# A helical minibinder against a DUF402 domain-containing protein

The starting design is an 83-residue minibinder that lays its second and third helices against a DUF402 domain-containing protein from Actinomycetes. Nothing here is measured in a laboratory: the structures are predicted, and each effect is judged from the computed interface.

Target sequence, possibly one domain of the protein: MHPPKHETFDLSARTNTDPKGIVRAVDEYVVRPWGLYVARPTPGRPQFHYLESWLLPSLGLRATVFHFNPGHERDQDYYLDVGEYTPGPDVWTSEDHYLDLVVRTGRDVVFADIDELLEATRHGLLAPGIAEQAVQRAVHAVDGLARNGYDLNAWLAGEGIQLVWR

Starting binder: SHRGKADEIERDVGRRVERVRRSPSVPPAAAEKFARFMGAAVAQYRAGRVKQARLLLELLAVIYPDSPPKVRALRETLEEVLQ

Folding the sequences together gives this model.
């Protein structure tokens, strides 16, 4: 088990520094009052070659569309990471809180990595109050998705958040 | 049937959550957080995702070690069912 992972998103440099400290080139950032869009290649990853994300501070979510390599396709439309996303004028930051959701549009949403959050909390790597917040953010998303036919874009449009994907 | 069991559990959870909401010793905001958390666990169980439901309940115990007795009793009952 690991401590919470951190990333930085340097808007002017067009870079994303990943949790291992590797600086990744970013093709596109789009800033909205409610979020940050990130589009970048993923060199060296066998499963996918590109990702697009929206960081959504008010919801504590990062919504990601992975562009899977042939033969690695997964039955998922969106991956939602729960965490703390902090806007800045030049740099945004993220802290991952272990808990994830896998969305299959029109079908369901499934919790992932509950055991990682449980272990991190038990071992004092994450404060119980932050773990509670992570669960509440995930449950809020599950409820919103369920009320909107498990369509992420439709749910968020009802929240005033217009996600655009390539 | 699993669906029949899930229906029974969901109704029992609903009644117990309502008792928590009416408890003068539980702040309303805390009651709603518990209700949403328990609802999520039941939803995972109903969908056949028993492992996820059980893990959510274990997590609840770690987050709220001093849960109100009615919430703890409900959690323990559901854990027993999910064995």
């Amino acid at each position: 088990m690991h401590p919470p992972k951190h990333e930085t998103f340097d808007l002017s440099a067009r870079t994303n520094t990943d949790p291992k400290g590797i600086v990744r080139a970013v093709d596109e950032y789009v800033v909205r009052p409610w979020g940050l869009y990130v589009a970048r290649p993923t060199p060296g990853r066998p499963q996918f070659h590109y990702l697009e994300s929206w960081l959504l501070p008010s919801l504590g979510l990062r919504a990601t569309v992975f562009h899977f390599n042939p033969g690695h396709e997964r039955d998922q439309d969106y991956y939602l990471d729960v965490g703390e996303y902090t806007p800045g004028p030049d740099v945004w930051t993220s802290e991952d809180h272990y808990l994830d959701l896998v969305v299959r549009t029109g079908r369901d949403v499934v919790f992932a990595d509950i055991d990682e959050l449980l272990e991190a909390t038990r071992h004092g790597l994450l404060a119980p109050g932050i773990a509670e917040q992570a669960v509440q953010r995930a449950v809020h998303a599950v409820d919103g998705l369920a009320r909107n036919g498990y369509d992420l874009n439709a749910w968020l449009a009802g929240e005033g958040i217009q996600l655009v994907w390539r | 049937s699993h669906r029949g069991k899930a229906d029974e559990i969901e109704r029992d959870v609903g009644r117990r959550v309502e008792r928590v909401r009416r408890s003068p010793s539980v702040p309303p905001a805390a009651a709603e957080k518990f209700a949403r958390f328990m609802g999520a666990a039941v939803a995972q169980y109903r969908a056949g995702r028993v492992k996820q439901a059980r893990l959510l309940l274990e997590l609840l115990a770690v987050i709220y070690p001093d849960s109100p007795p009615k919430v703890r009793a409900l959690r323990e009952t559901l854990e027993e069912v999910l064995q």

Residues numbered above 100 belong to the target, and all others named here belong to the binder. On binder helix 3, L55, L56, L59 and V62 cover a largely hydrophobic target surface that includes F111, I114, L117, L118 and V135. Helix 2 adds F37 against V135 and Q44 against F111. Around them, salt bridges join K33 to E132, R49 to D108 and E58 to R122.

Each round makes one replacement in the template, the best design so far, and is judged against it.

## The hydrophobic face and its borders

Round 1 tries I63M in helix 3, which leaves the predicted stability of the complex about unchanged. Methionine keeps isoleucine's contacts with A131 and E132 and also reaches V135. Elsewhere, Q44 gains hydrogen bonds to the target backbone, while R49 loses its salt bridge and V62 leaves T121 and R122. These gains and losses may cancel. The template keeps I63.

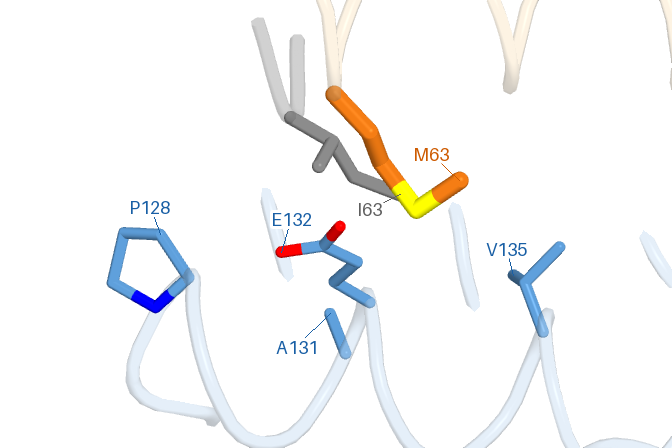
I63M beside target P128, A131, E132 and V135, with the old side chain gray, the new one orange and target residues blue. These views use one predicted model apiece and draw its polar contacts as dashes; the discussion ignores those that don't recur across predictions.

Round 2 makes F37W in helix 2, which, per the model, probably has little effect on affinity. Tryptophan rests against V135 as phenylalanine does, so the larger ring finds no additional partner. F37 stays.

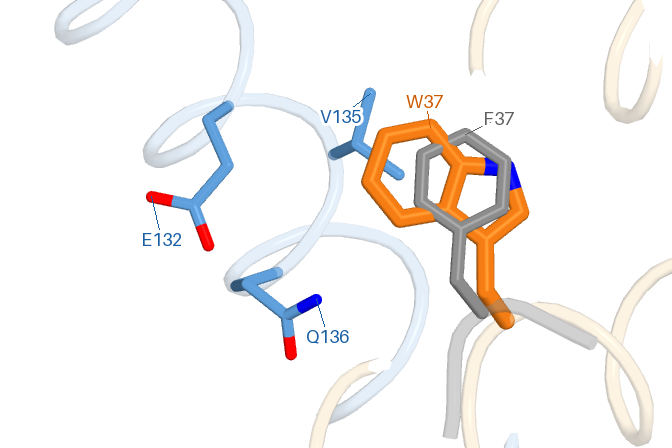
F37W with target E132, V135 and Q136.

Round 3 tests Q52I in helix 3. Taken on its own, it appears to disfavor binding in the model. Glutamine lies against I114, whereas isoleucine meets F111 and V142 in a shifted pose. New salt bridges form, but F37 leaves V135 and Q44 leaves F111. A branched hydrophobic side chain here may draw the binder into a poorer fit, and the replacement is dropped.

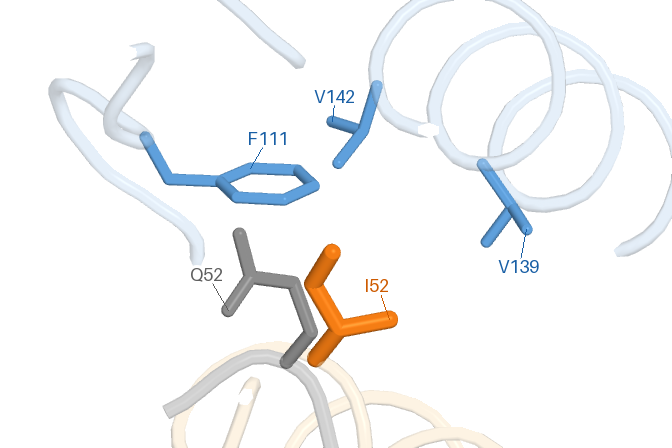
Q52I with target F111, V139 and V142, the old binder laid onto the new pose.

Round 4 installs L59W in helix 3, and the result is predicted to be a far inferior binder. Leucine sits among L117, L118 and V135, in the middle of the hydrophobic face. With tryptophan, the model cannot place the binder reliably. The likely reason is that the indole is too bulky for this space. L59 stays.

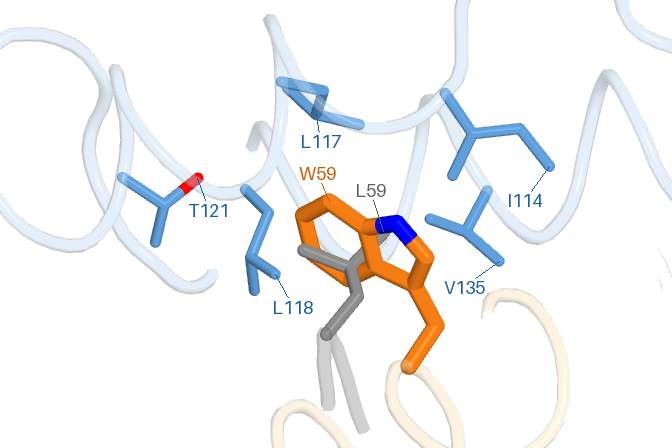
L59W with target I114, L117, L118, T121 and V135.

Round 5 places I63W within the binding region, where it is computed to disfavor binding. Tryptophan keeps A131 but trades E132 for T121 and P128, while L59 loses V135 and V62 loses L118. Since flexible methionine is tolerated here, the broad, rigid ring may be lifting its neighbors off the target. The starting design remains the template.

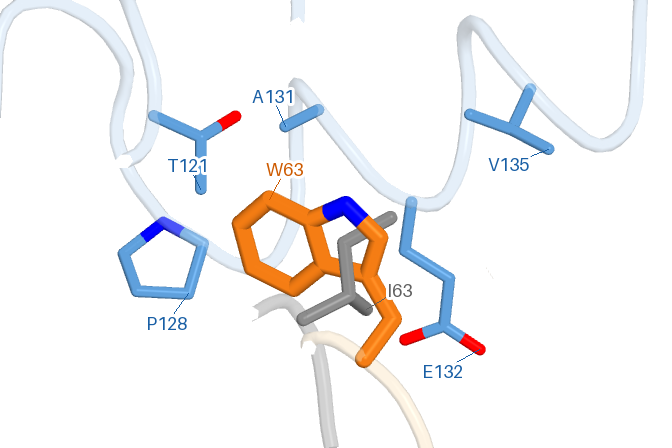
I63W with target T121, P128, A131, E132 and V135.

## Basic residues outside the contact surface

Round 6 gives the K70R variant, whose predicted affinity holds steady. Neither side chain makes a lasting target contact from this position in helix 4, and the positive charge is conserved. K70 is retained.

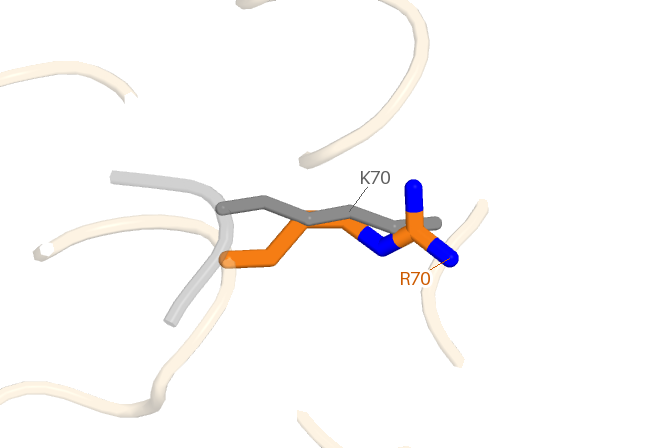
K70R, with no target residue close enough to draw.

Round 7, R54K in helix 3, leaves the modelled complex about as stable as before. Although it neighbors the interface residue L55, position 54 does not consistently engage the target as either arginine or lysine. R54 is retained.

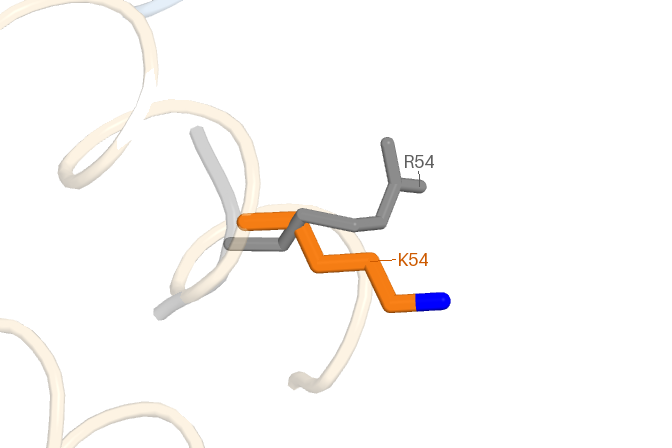
R54K, with no target residue near enough to show.

## The target's strand edge and the binder's supporting helices

Round 8 makes Q44E in helix 2, which, per the model, probably boosts affinity. Glutamate lies against F111 just as glutamine does. Nearby, Q52 gains a hydrogen bond to the F111 backbone, while R49 loses its salt bridge to D108 and L56 loses contact with F111. The benefit may come from a small adjustment along the target strand, though the contacts do not settle the cause. Q44E enters the template.

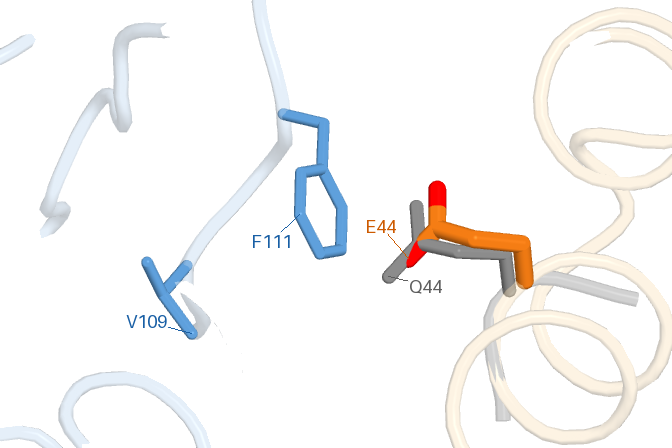
Q44E with target V109 and F111.

Round 9 tests Q52D, which on its own appears binding-neutral in the model. The shorter aspartate still touches I114 but gives up the hydrogen bond to the F111 backbone, so that bond seems dispensable. Set beside Q52I, this suggests that polarity matters more than length at this position. The template keeps Q52.

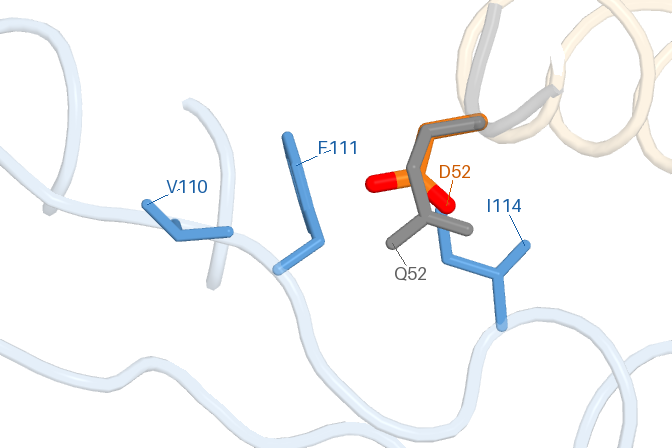
Q52D with target V110, F111 and I114.

Round 10 installs D12A in helix 1, and the design is expected to be an equivalent binder. Neither residue has a persistent target contact, which may be why removing the charge matters so little. D12 stays.

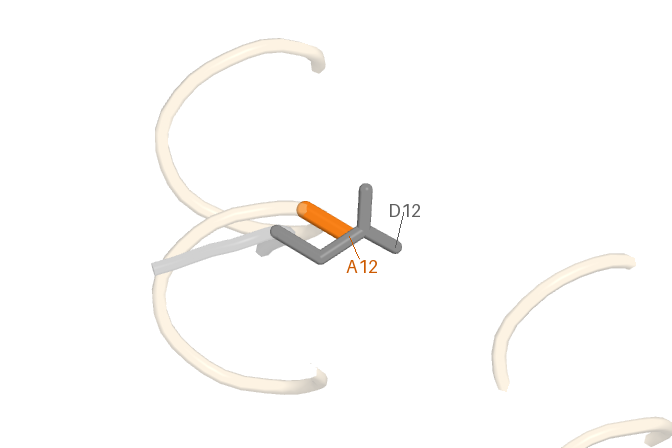
D12A, with no target residue within drawing range.

Round 11 puts R49T in the loop between helices 2 and 3, where it is predicted to disfavor binding. Arginine lies against V110, which the short threonine only grazes. E44 and L56 gain contacts along the strand, but hydrogen bonds from K33 and R36 to Q136, and from Q52 to F111, disappear. The template already lacks the D108 salt bridge, so arginine's value plausibly lies in its reach. R49 stays.

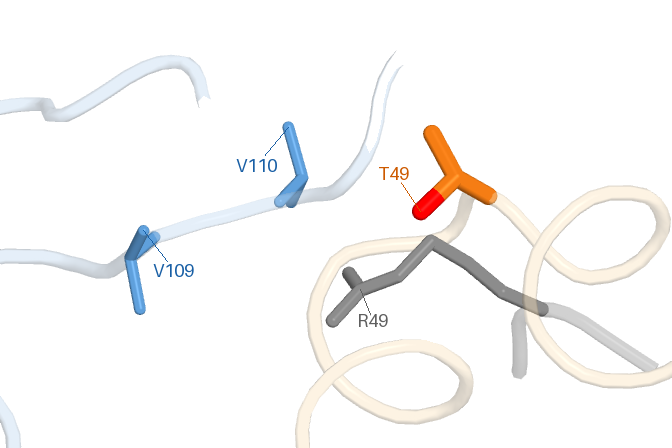
R49T with target V109 and V110.

Round 12 gives the L74A variant, and its computed affinity improves. Neither leucine nor alanine at this helix 4 position is in regular contact with the target, so the contacts do not explain the gain. A smaller side chain might let the binder's helices settle differently. L74A joins Q44E in the template.

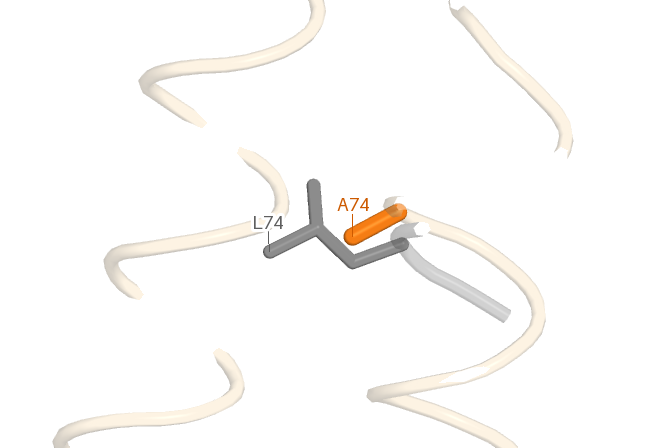
L74A, with no target residue close enough to draw.

## Around target F111, and binder helix 4

Round 13 tries L56V in helix 3, which greatly destabilizes the predicted complex. Leucine rests on I114, while the valine variant yields no dependable binding arrangement. Valine is shorter, branches next to the backbone and is less favorable in helices, so it may both fall short of the target and unsettle helix 3. L56 stays.

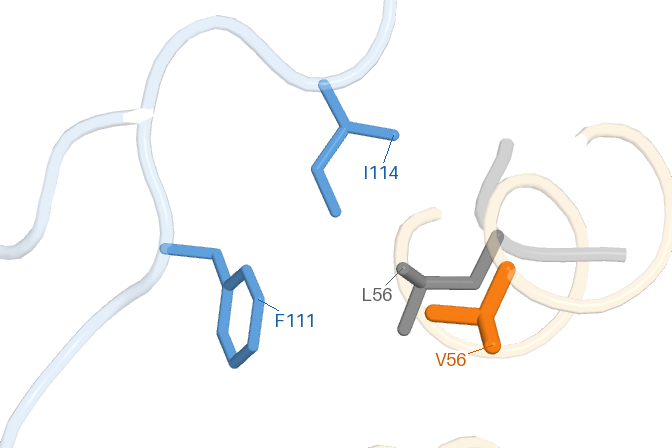
L56V with target F111 and I114.

Round 14 makes E44N, which, per the model, probably leaves affinity much the same. Asparagine only brushes F111, where glutamate makes fuller contact, and the hydrogen bond from Q52 to the F111 backbone is lost. Because a neutral residue does about as well, negative charge alone is unlikely to explain round 8. The template keeps E44.

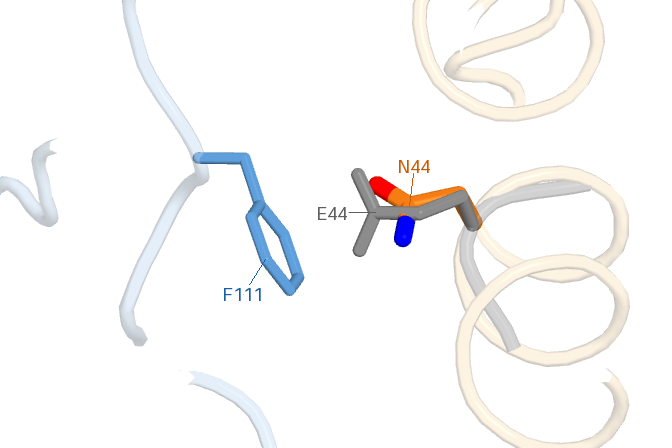
E44N with target F111.

Round 15 tests E80L in helix 4. Taken alone, it appears to favor binding in the model. Neither residue holds a contact with the target, but F37 now also lies against E132, Q136 and V139. Meanwhile, K33 and R36 lose their hydrogen bonds to Q136, and V62 leaves R122. The effect is presumably indirect, perhaps a closer seating of helix 2 around F37. E80L is carried forward.

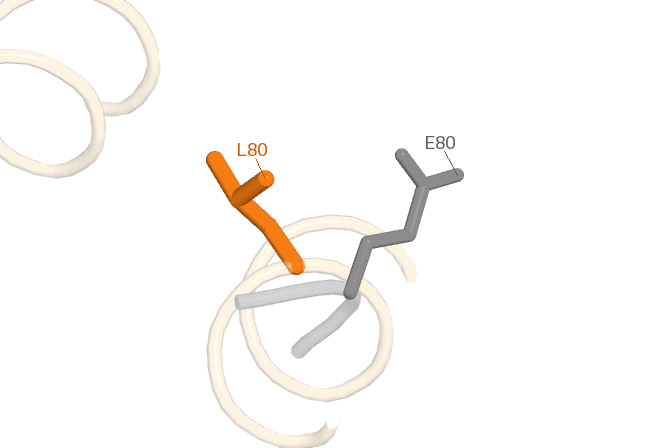
E80L, with no target residue near enough to show.

## The interface as a whole

The best design combines Q44E, L74A and E80L. Its interface is modelled with confidence, and it is predicted to bind far better than the starting design.

Final binder: SHRGKADEIERDVGRRVERVRRSPSVPPAAAEKFARFMGAAVAEYRAGRVKQARLLLELLAVIYPDSPPKVRAARETLELVLQ

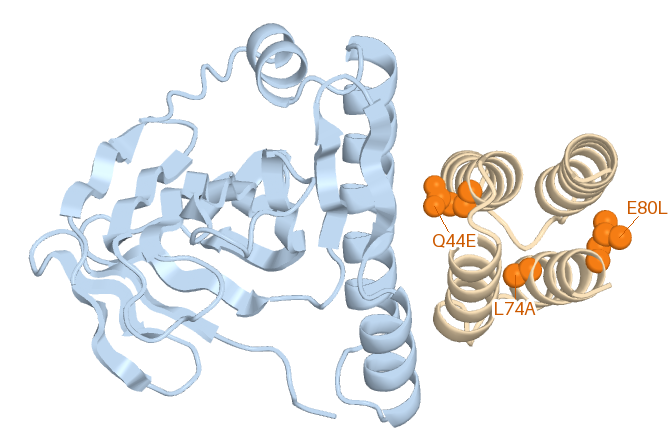
The whole final complex, with the target pale blue, the binder pale orange and side chains that differ from the start as orange spheres.

The predictions favor a helix that presents well-fitted aliphatic side chains to target F111, I114, L117, L118 and V135. Leucines at binder positions 56 and 59 appear central, flanked by L55 and V62. Position 63 accepts isoleucine or methionine, and position 37 accepts phenylalanine or tryptophan against V135.

Along the target strand, they favor a polar residue at 52, the long arginine at 49, and glutamate or asparagine at 44. Elsewhere on the rim, E58 pairs with R122 and Y64 hydrogen-bonds to E132, although neither is tested by replacement. Away from the target, alanine at 74 and leucine at 80 are favored for reasons that remain uncertain.

The predictions argue against threonine at 49, isoleucine at 52 and tryptophan at 63, and most strongly against shortening L56 to valine or enlarging L59 to tryptophan.